Q: The target is a DNA-binding NtrC family response regulator from the Rhizobium/Agrobacterium group: MYQRTVLIVEDEFLIRIVLADTLANEGFDVVEAANVLEAVAVLGQRKIDAVITDIDMPGGLSGLDLAKMISTTHRDVPVIIASGGHRLQADELPGDAVFVPKPYGLEAIAAMVGEMTERGTSRIAG

The starting antibody Fv, numbered sequentially along each chain, is: VH: QITLKESGPTLVKPTQTLTLTCTVSGFKLRRASIHWIRQPPGKALEWLGVIIFYAGPNYNAAFMSRLTITKDNSKNQVVLTMNNMDPVDTATYYCARDVNIDTPLDYWGQGTLVTVSS VL: DIQMTQSPSSLSASVGDRVTITCKASQDIDSLLAWYQQKPGKAPKLLILDADLRDTGVPDRFSGSGYGTDFTFTISSLQPEDIATYFCQQYHDFPYTFGQGTKLEIK

Predicted starting complex, target first:
């Protein structure tokens, strides 16, 4: 079974580490980025099976900007967008992205990632 | 545009099993959670349960013993099965969408009246 | 289960009046409360989410406020088309629960 790789894009260090640890315990390979530019660099260098991004990050680009780029350049990569201050309506979500309000349950996020990445592994395993 | 539509029998005899289908369009079922809610004539809305896209069904404890919610993402359908129907179960049954955790029900079907009578 | 209690249960007002409906939760639900409008024979329509945010396309005369256990829904200037029953709903915990409704009539 190919190990699924998740990119976490979160500027808050402690939040990023706790989420990474949770996903690693569920058997995912985890790659971390602190901002959108680091995330774009990772996407260009590695195969990524899912992205979890915060909306508001320093550096002039938002997680929504990242999700829009992924929806056009990496169309098969599911994106989870998390926010504490703004709810996104269905028509604001790029492509196949899912919005999650903060604070979120770590177990719920892991379950979402598992479900969103399972179609690719099922097709490969067949 | 986003739609949900309930279909199934409108008349069920006591003790029979009700099966209702919610057919959706305009959004991806695999990324949404679908709730079932009913409204007895002249009464308040009752939440029956949800099928959560990343987890599975969660049922109201009051109905849990006779309620099953399943889905087929490829058919854009969610199915409610409710065993051992009784005349008190006469109600309009709705399916409704929840796109995320802890979000309200933003789109509802038109509802289907189910009458449980001999 | 979290109980939602609305008041009043019914209310009659004139066109142009300010209408206020309250909803009380039996335990703290933060701001996870929605208000719906339901016209006879129709499904509920979402008006307000997160206690105070209007859904897309909802007229400005509809508003909500509150946090914790006490919530208020207001129609600033009642219109003839606002005849309906209004419900609050909490989505803090399963099972989701609804208020019993407030029937609004124009006199």
């Amino acid at each position: 079974m190919y190990q699924r790789t998740v990119l976490i894009v979160e500027d808050e260090f402690l939040i990023r580490i706790v989420l990474a640890d949770t996903l690693a315990n569920e058997g995912f390979d985890v790659v971390e980025a602190a901002n959108v530019l680091e995330a774009v660099a990772v996407l260009g260098q590695r195969k990524i099976d899912a992205v979890i991004t915060d909306i508001d990050m320093p550096g002039g680009l938002s997680g929504l900007d990242l999700a829009k780029m992924i929806s056009t350049t990496h169309r098969d990569v599911p994106v989870i967008i998390a926010s504490g201050g703004h709810r996104l309506q269905a028509d604001e979500l790029p492509g196949d992205a899912v919005f999650v309000p903060k604070p979120y349950g770590l177990e719920a996020i892991a379950a979402m990632v598992g479900e969103m990445t399972e179609r690719g592994t099922s097709r490969i395993a067949g | 545009q986003i739609t949900l539509k309930e279909s199934g029998p409108t008349l069920v005899k006591p003790t029979q099993t009700l099966t209702l289908t919610c057919t959706v369009s305009g959004f991806k079922l695999r990324r949404a959670s679908i709730h079932w809610i009913r409204q007895p004539p002249g009464k308040a809305l009752e939440w029956l349960g949800v099928i959560i896209f990343y987890a599975g069904p969660n049922y109201n404890a009051a109905f849990m013993s006779r309620l099953t919610i399943t889905k087929d993402n490829s058919k854009n359908q969610v199915v409610l099965t409710m065993n051992n129907m009784d005349p008190v179960d006469t109600a309009t049954y709705y399916c409704a969408r929840d796109v995320n955790i802890d979000t309200p029900l933003d789109y509802w079907g038109q509802g289907t009246l189910v009458t449980v009578s001999s | 289960d979290i109980q939602m209690t609305q008041s009043p249960s019914s209310l009659s007002a004139s066109v142009g009046d300010r209408v206020t409906i309250t909803c009380k939760a039996s335990q703290d639900i933060d701001s996870l409360l929605a208000w719906y409008q339901q016209k006879p024979g129709k499904a509920p329509k979402l008006l307000i989410l997160d206690a105070d945010l209007r859904d897309t396309g909802v007229p400005d005369r509809f508003s909500g406020s509150g946090y914790g256990t006490d919530f208020t829904f207001t129609i600033s200037s009642l219109q003839p088309e606002d005849i309906a029953t209004y419900f609050c709903q909490q989505y803090h915990d399963f099972p989701y629960t609804f208020g019993q409704g407030t029937k609004l009539e124009i006199k």

A: All structures and outcomes here are computed predictions, untested by experiment.

Q: Would D to R at light position 55 be expected to raise or lower binding?

A: Raise it greatly, most likely, making this design the incumbent. The start has no reliably modelled binding mode, whereas this design settles into one. The CDR-L2 arginine only grazes target Q89, which hardly explains the gain. Replacing a negative charge with a positive one may suit the acidic target loop nearby.

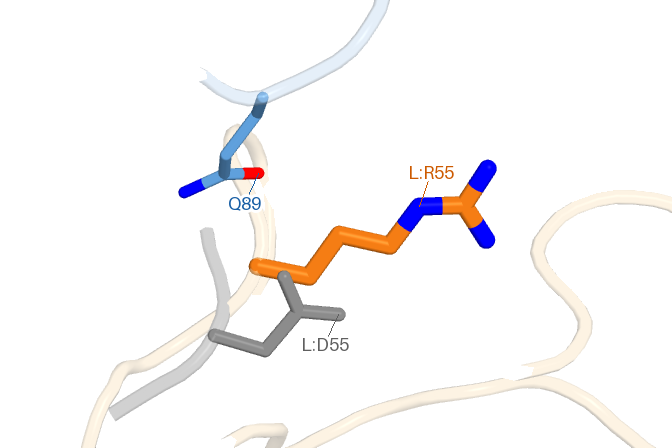
D to R at light position 55, with the old side chain gray, the new one orange and target Q89 blue. These views use one predicted model apiece and draw its polar contacts as dashes; the text follows the consensus of the predictions, so the two can differ.

Q: What happens to predicted affinity with F to L at heavy position 53?

A: It falls sharply, so the incumbent stays. The CDR-H2 phenylalanine rests against target V98, M112 and M116, and with leucine no convincing complex emerges. That hydrophobic patch may need the ring's particular size and shape.

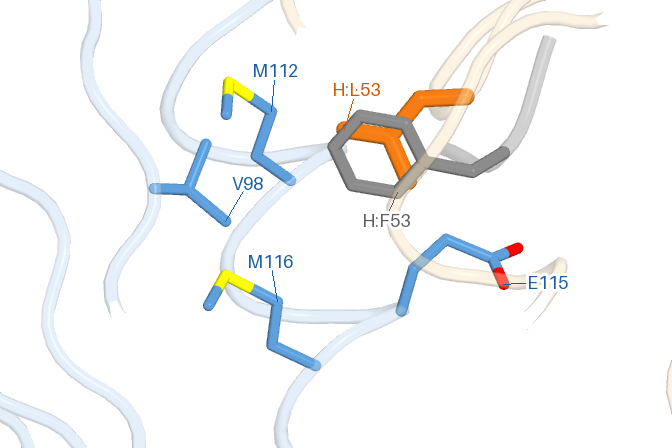
F to L at heavy position 53, with target V98, M112, E115 and M116.

Q: Would R to Y at heavy position 30 be worth keeping?

A: No, predicted binding declines. The CDR-H1 arginine forms salt bridges with target E115 and E118. Tyrosine instead hydrogen-bonds to target D96, and heavy I101 gains contact with target V100, but these apparently cannot replace the charge pairing.

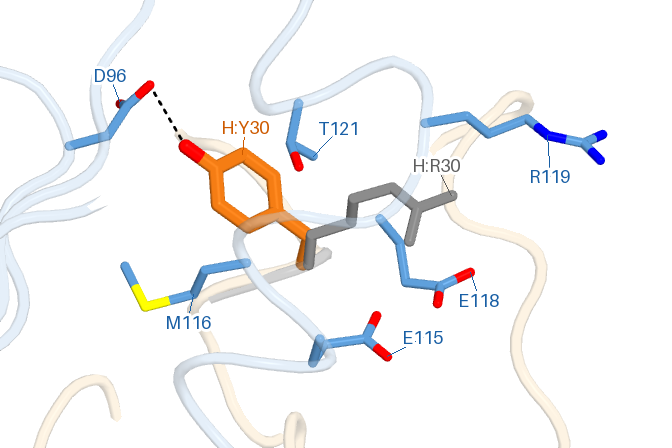
R to Y at heavy position 30, with target residues including D96, E115 and E118.

Q: Could Y to L at heavy position 54 give a tighter hold?

A: No, a much looser one is predicted. This CDR-H2 tyrosine lies against A108, A111 and M112 on a target helix, while the leucine design cannot be placed reliably. A broad ring probably covers the small alanines better than a branched side chain does.

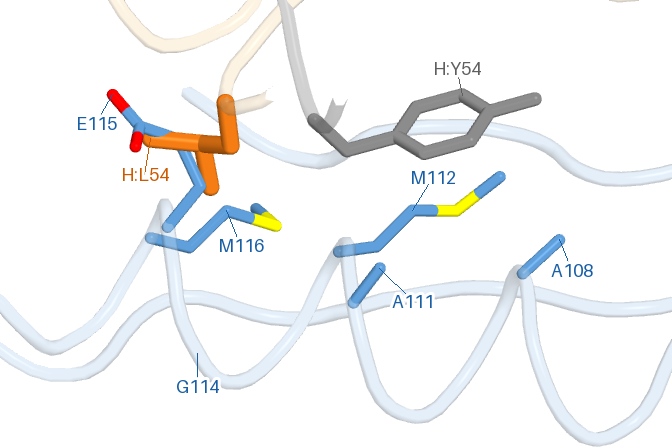
Y to L at heavy position 54, overlaid on the earlier design's pose, with target A108, A111 and M112.

Q: How does N to G at heavy position 100 compare with the incumbent?

A: It probably outperforms it, and is carried forward. The CDR-H3 asparagine touches target F99 and hydrogen-bonds to its backbone, whereas glycine only brushes target V98 and F99. However, the antibody shifts: heavy V99 gains a backbone-to-backbone hydrogen bond with target F99, and heavy I101 settles against target V100 and P101. Removing the side chain may let the loop fit more closely along this target strand.

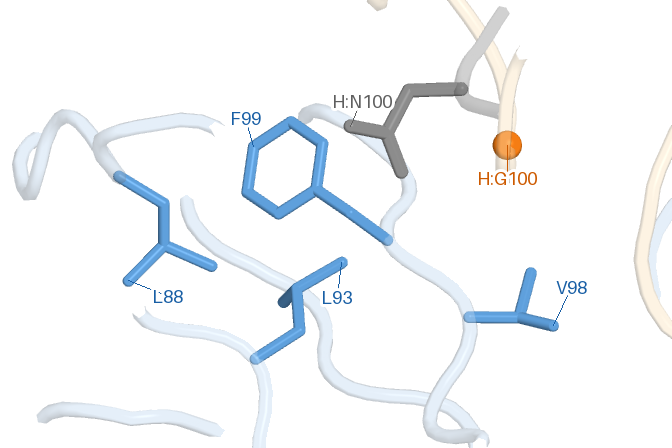
N to G at heavy position 100, with target L88, L93, V98 and F99.

Q: Is K to R at heavy position 28 predicted to strengthen or weaken binding?

A: Neither; predicted binding stays about the same, and lysine remains. This CDR-H1 lysine scarcely reaches target D96. Arginine makes a salt bridge and a backbone hydrogen bond with it, and touches target I124. Why these additions bring no clear benefit is not apparent.

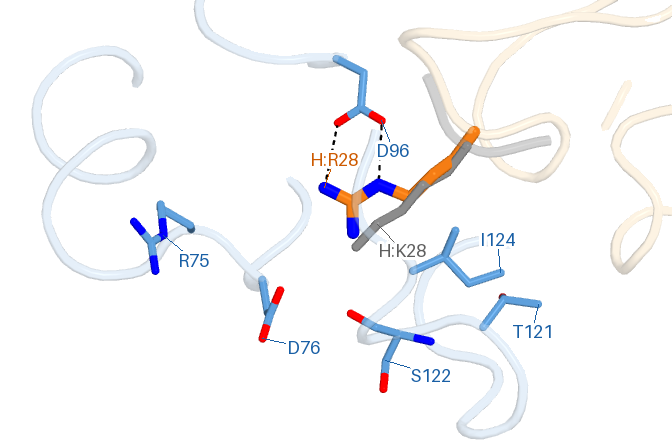
K to R at heavy position 28, with target residues including D76, D96 and I124.

Q: Would R to K at heavy position 31 be expected to raise or lower binding?

A: It would likely leave binding about level, so arginine stays. In CDR-H1, arginine lies against target P78, D96 and M116. Lysine contacts target D96 and V98 and hydrogen-bonds to the backbone of target G95. That may offset the contacts heavy V99 and T103 lose with target F99.

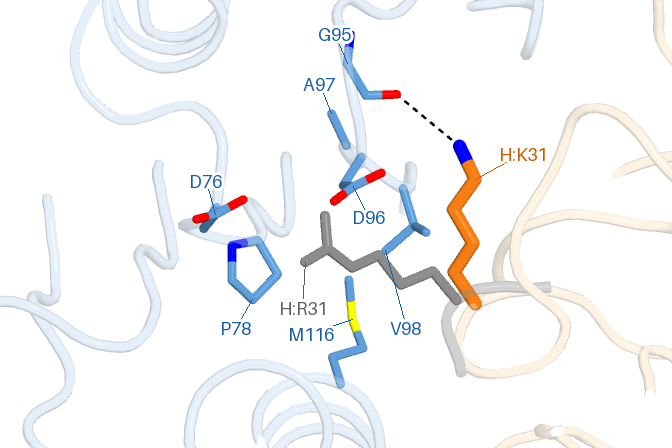
R to K at heavy position 31, with target P78, G95, D96, V98 and M116.

Q: How does predicted affinity respond to G to I at heavy position 100?

A: It falls, and glycine is retained. Where glycine makes little contact, isoleucine reaches target Q89, A90, L93 and F99. Yet heavy V99 loses its backbone bond to target F99, and heavy I101 and D102 leave target P101. As with asparagine, a side chain here seems to obstruct its neighbours' fit.

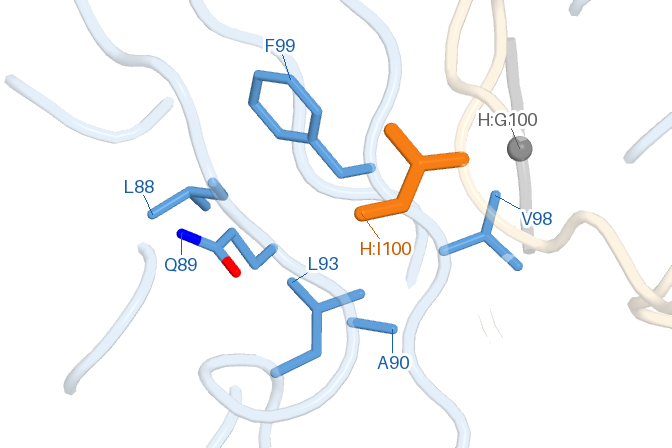
G to I at heavy position 100, with target Q89, A90, L93 and F99.

Q: If P to A at heavy position 104 were adopted, would it be worth keeping?

A: No, modelled binding declines. Neither residue touches the target consistently, so contacts do not explain it. Proline's rigidity may help hold CDR-H3 in shape.

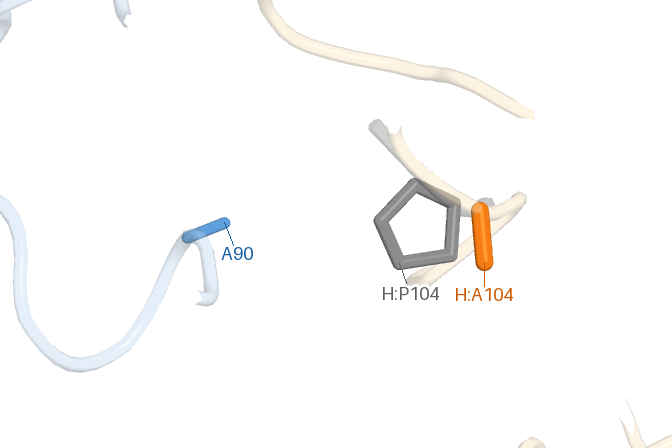
P to A at heavy position 104, with target A90.

Q: Could D to Y at heavy position 106 tighten the hold?

A: Yes, a tighter hold is predicted, and this becomes the incumbent. The CDR-H3 aspartate sits against target A90, while tyrosine meets target E92. Heavy F27 gains contact with target D96, and heavy K28 gains a salt bridge to target D76 and a backbone hydrogen bond to target D96. Light L49, R54 and T56 lose their contacts with target Q89. Removing a negative charge beside an acidic loop may help, as may the closer engagement of CDR-H1.

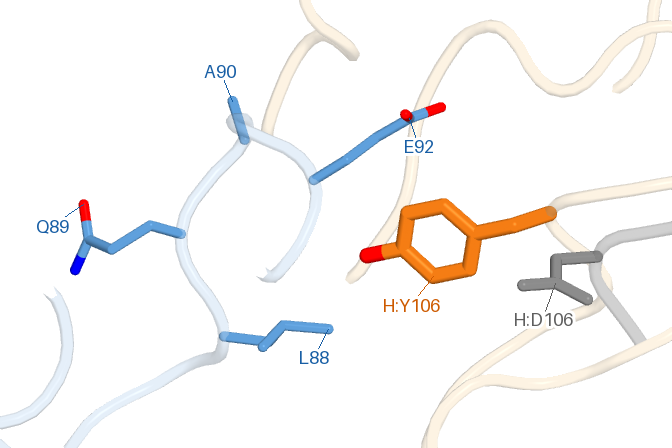
D to Y at heavy position 106, with target L88, Q89, A90 and E92.

Q: How does R to T at heavy position 97 fare against the incumbent?

A: It probably underperforms by a wide margin. This arginine at the base of CDR-H3 only skims target G95, D96 and A97, yet with threonine no dependable binding mode appears. Such faint contacts cannot explain that; arginine may support the loop or complement the target's negative charge.

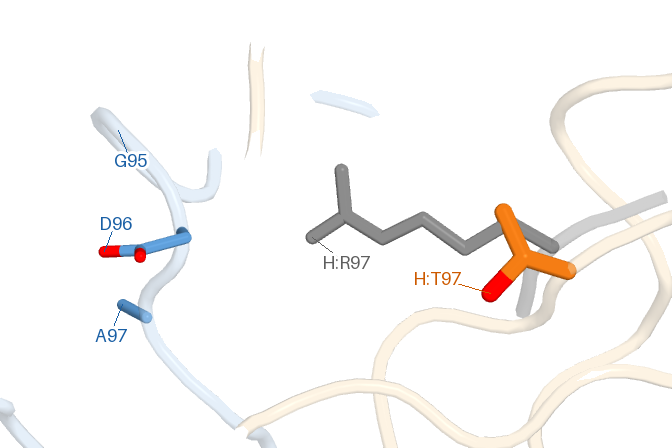
R to T at heavy position 97, with target G95, D96 and A97.

Q: Is Y to F at heavy position 107 predicted to strengthen or weaken binding?

A: It is predicted to weaken it greatly. The CDR-H3 tyrosine hydrogen-bonds to target E92, while phenylalanine, lacking the hydroxyl, makes no lasting contact. Heavy F27 also leaves target D96, though light T56 gains contact with target D91. A wholly nonpolar side chain may suit this spot poorly.

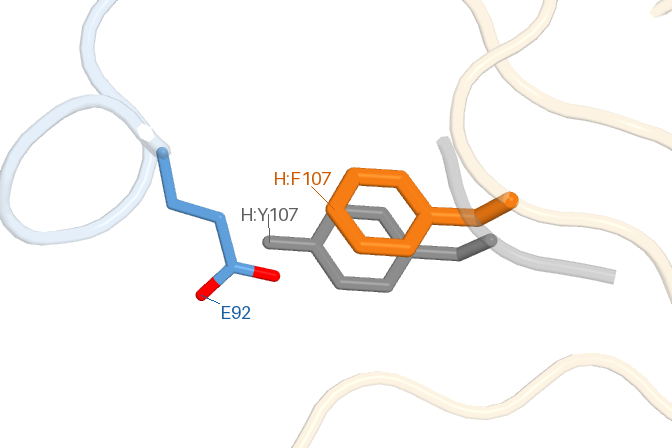
Y to F at heavy position 107, with target E92.

Q: Would Y to D at heavy position 54 be expected to raise or lower binding?

A: Lower it greatly, most likely. Tyrosine covers target A108, A111 and M112, and aspartate leaves no credible complex. Burying a short, charged side chain against that nonpolar surface is probably costly.

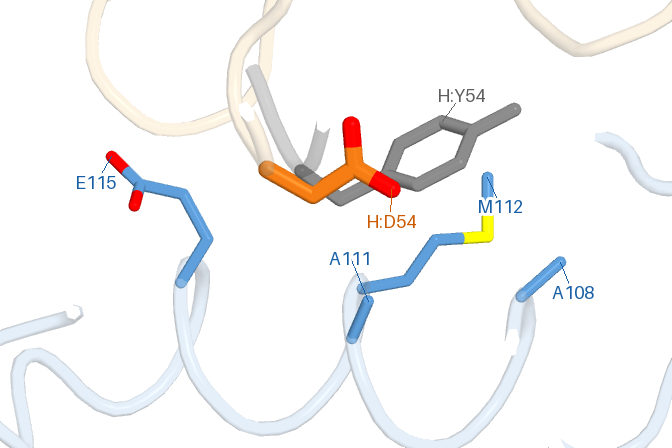
Y to D at heavy position 54, with target A108, A111, M112 and E115.

Q: What does Y to N at heavy position 107 do to predicted affinity?

A: It holds roughly steady, so tyrosine stays. Asparagine loses the hydrogen bond to target E92 and has no persistent contact, so that bond alone cannot explain the phenylalanine result. Other contacts may compensate: heavy Y106 meets target A90, and light R54 and T56 regain hydrogen bonds to target Q89.

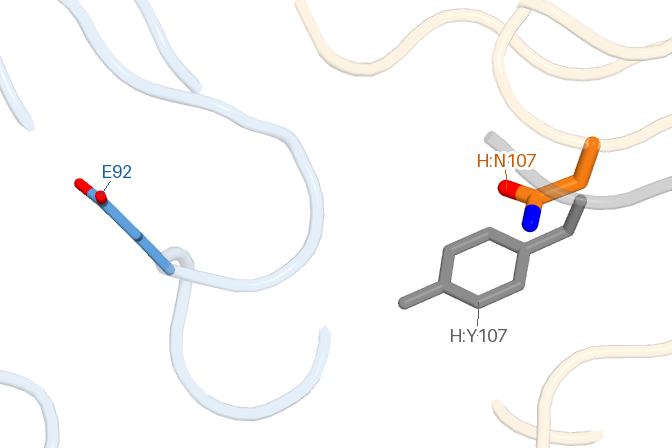
Y to N at heavy position 107, with target E92.

Q: Would F to W at heavy position 53 be worth keeping?

A: No, predicted binding declines steeply. Both rings contact target V98, M112, E115 and M116. Elsewhere, heavy K28 and R31 lose their bonds to target D76, and heavy F27 leaves target D96. Heavy K28 gains packing against target D96, as do heavy Y106 and Y107 against target A90. The larger ring may nudge CDR-H1 out of position.

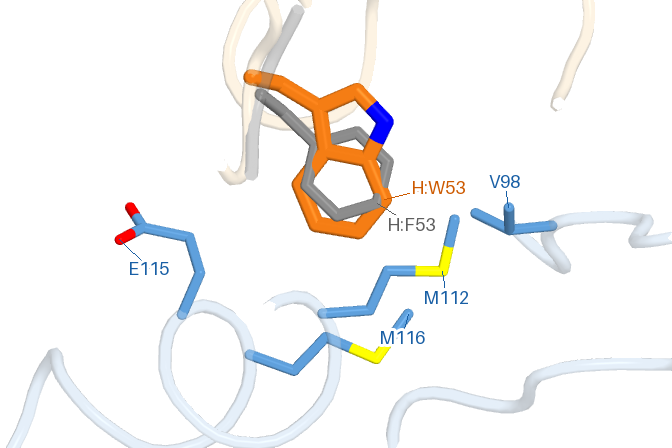
F to W at heavy position 53, with target V98, M112, E115 and M116.

Q: Which design ranks best overall?

A: The one combining D to R at light position 55, N to G at heavy position 100 and D to Y at heavy position 106. Its interface is confidently modelled, and its predicted binding is far better than the start's.

Its sequence is: VH: QITLKESGPTLVKPTQTLTLTCTVSGFKLRRASIHWIRQPPGKALEWLGVIIFYAGPNYNAAFMSRLTITKDNSKNQVVLTMNNMDPVDTATYYCARDVGIDTPLYYWGQGTLVTVSS VL: DIQMTQSPSSLSASVGDRVTITCKASQDIDSLLAWYQQKPGKAPKLLILDADLRRTGVPDRFSGSGYGTDFTFTISSLQPEDIATYFCQQYHDFPYTFGQGTKLEIK

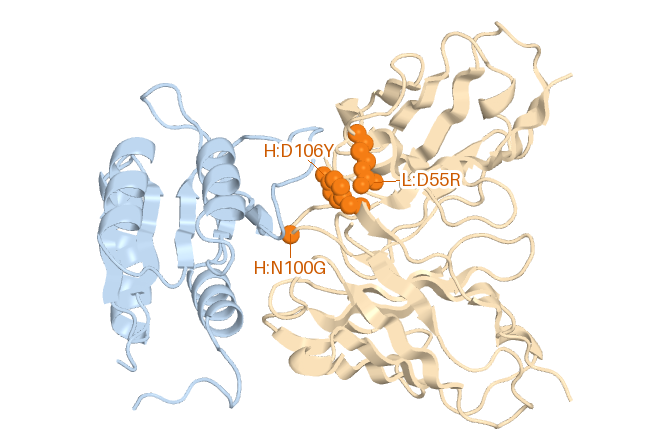
The whole final complex, with the target pale blue, the binder pale orange and side chains that differ from the start as orange spheres.

Q: What does this target want from a binder?

A: The predictions favor well-fitted aromatic rings on the hydrophobic patch around target M112: phenylalanine at heavy 53 and tyrosine at heavy 54. They favor glycine at heavy 100, with heavy V99 and I101 pairing with the backbone of target F99, and proline at heavy 104.

Around this core, they favor positive charge facing the target's acids. Heavy K28, R30 and R31 pair with target D76, E115 and D96 respectively, and light R55 with target E92. Lysine and arginine fare alike at heavy 28 and 31. Arginine is preferred at heavy 97, tyrosine at heavy 106, and a polar tyrosine or asparagine at heavy 107.

They disfavor aspartate at light 55 or heavy 106, leucine or tryptophan at heavy 53, leucine or aspartate at heavy 54, tyrosine at heavy 30, phenylalanine at heavy 107, and bulk at heavy 100, even when it adds contacts of its own.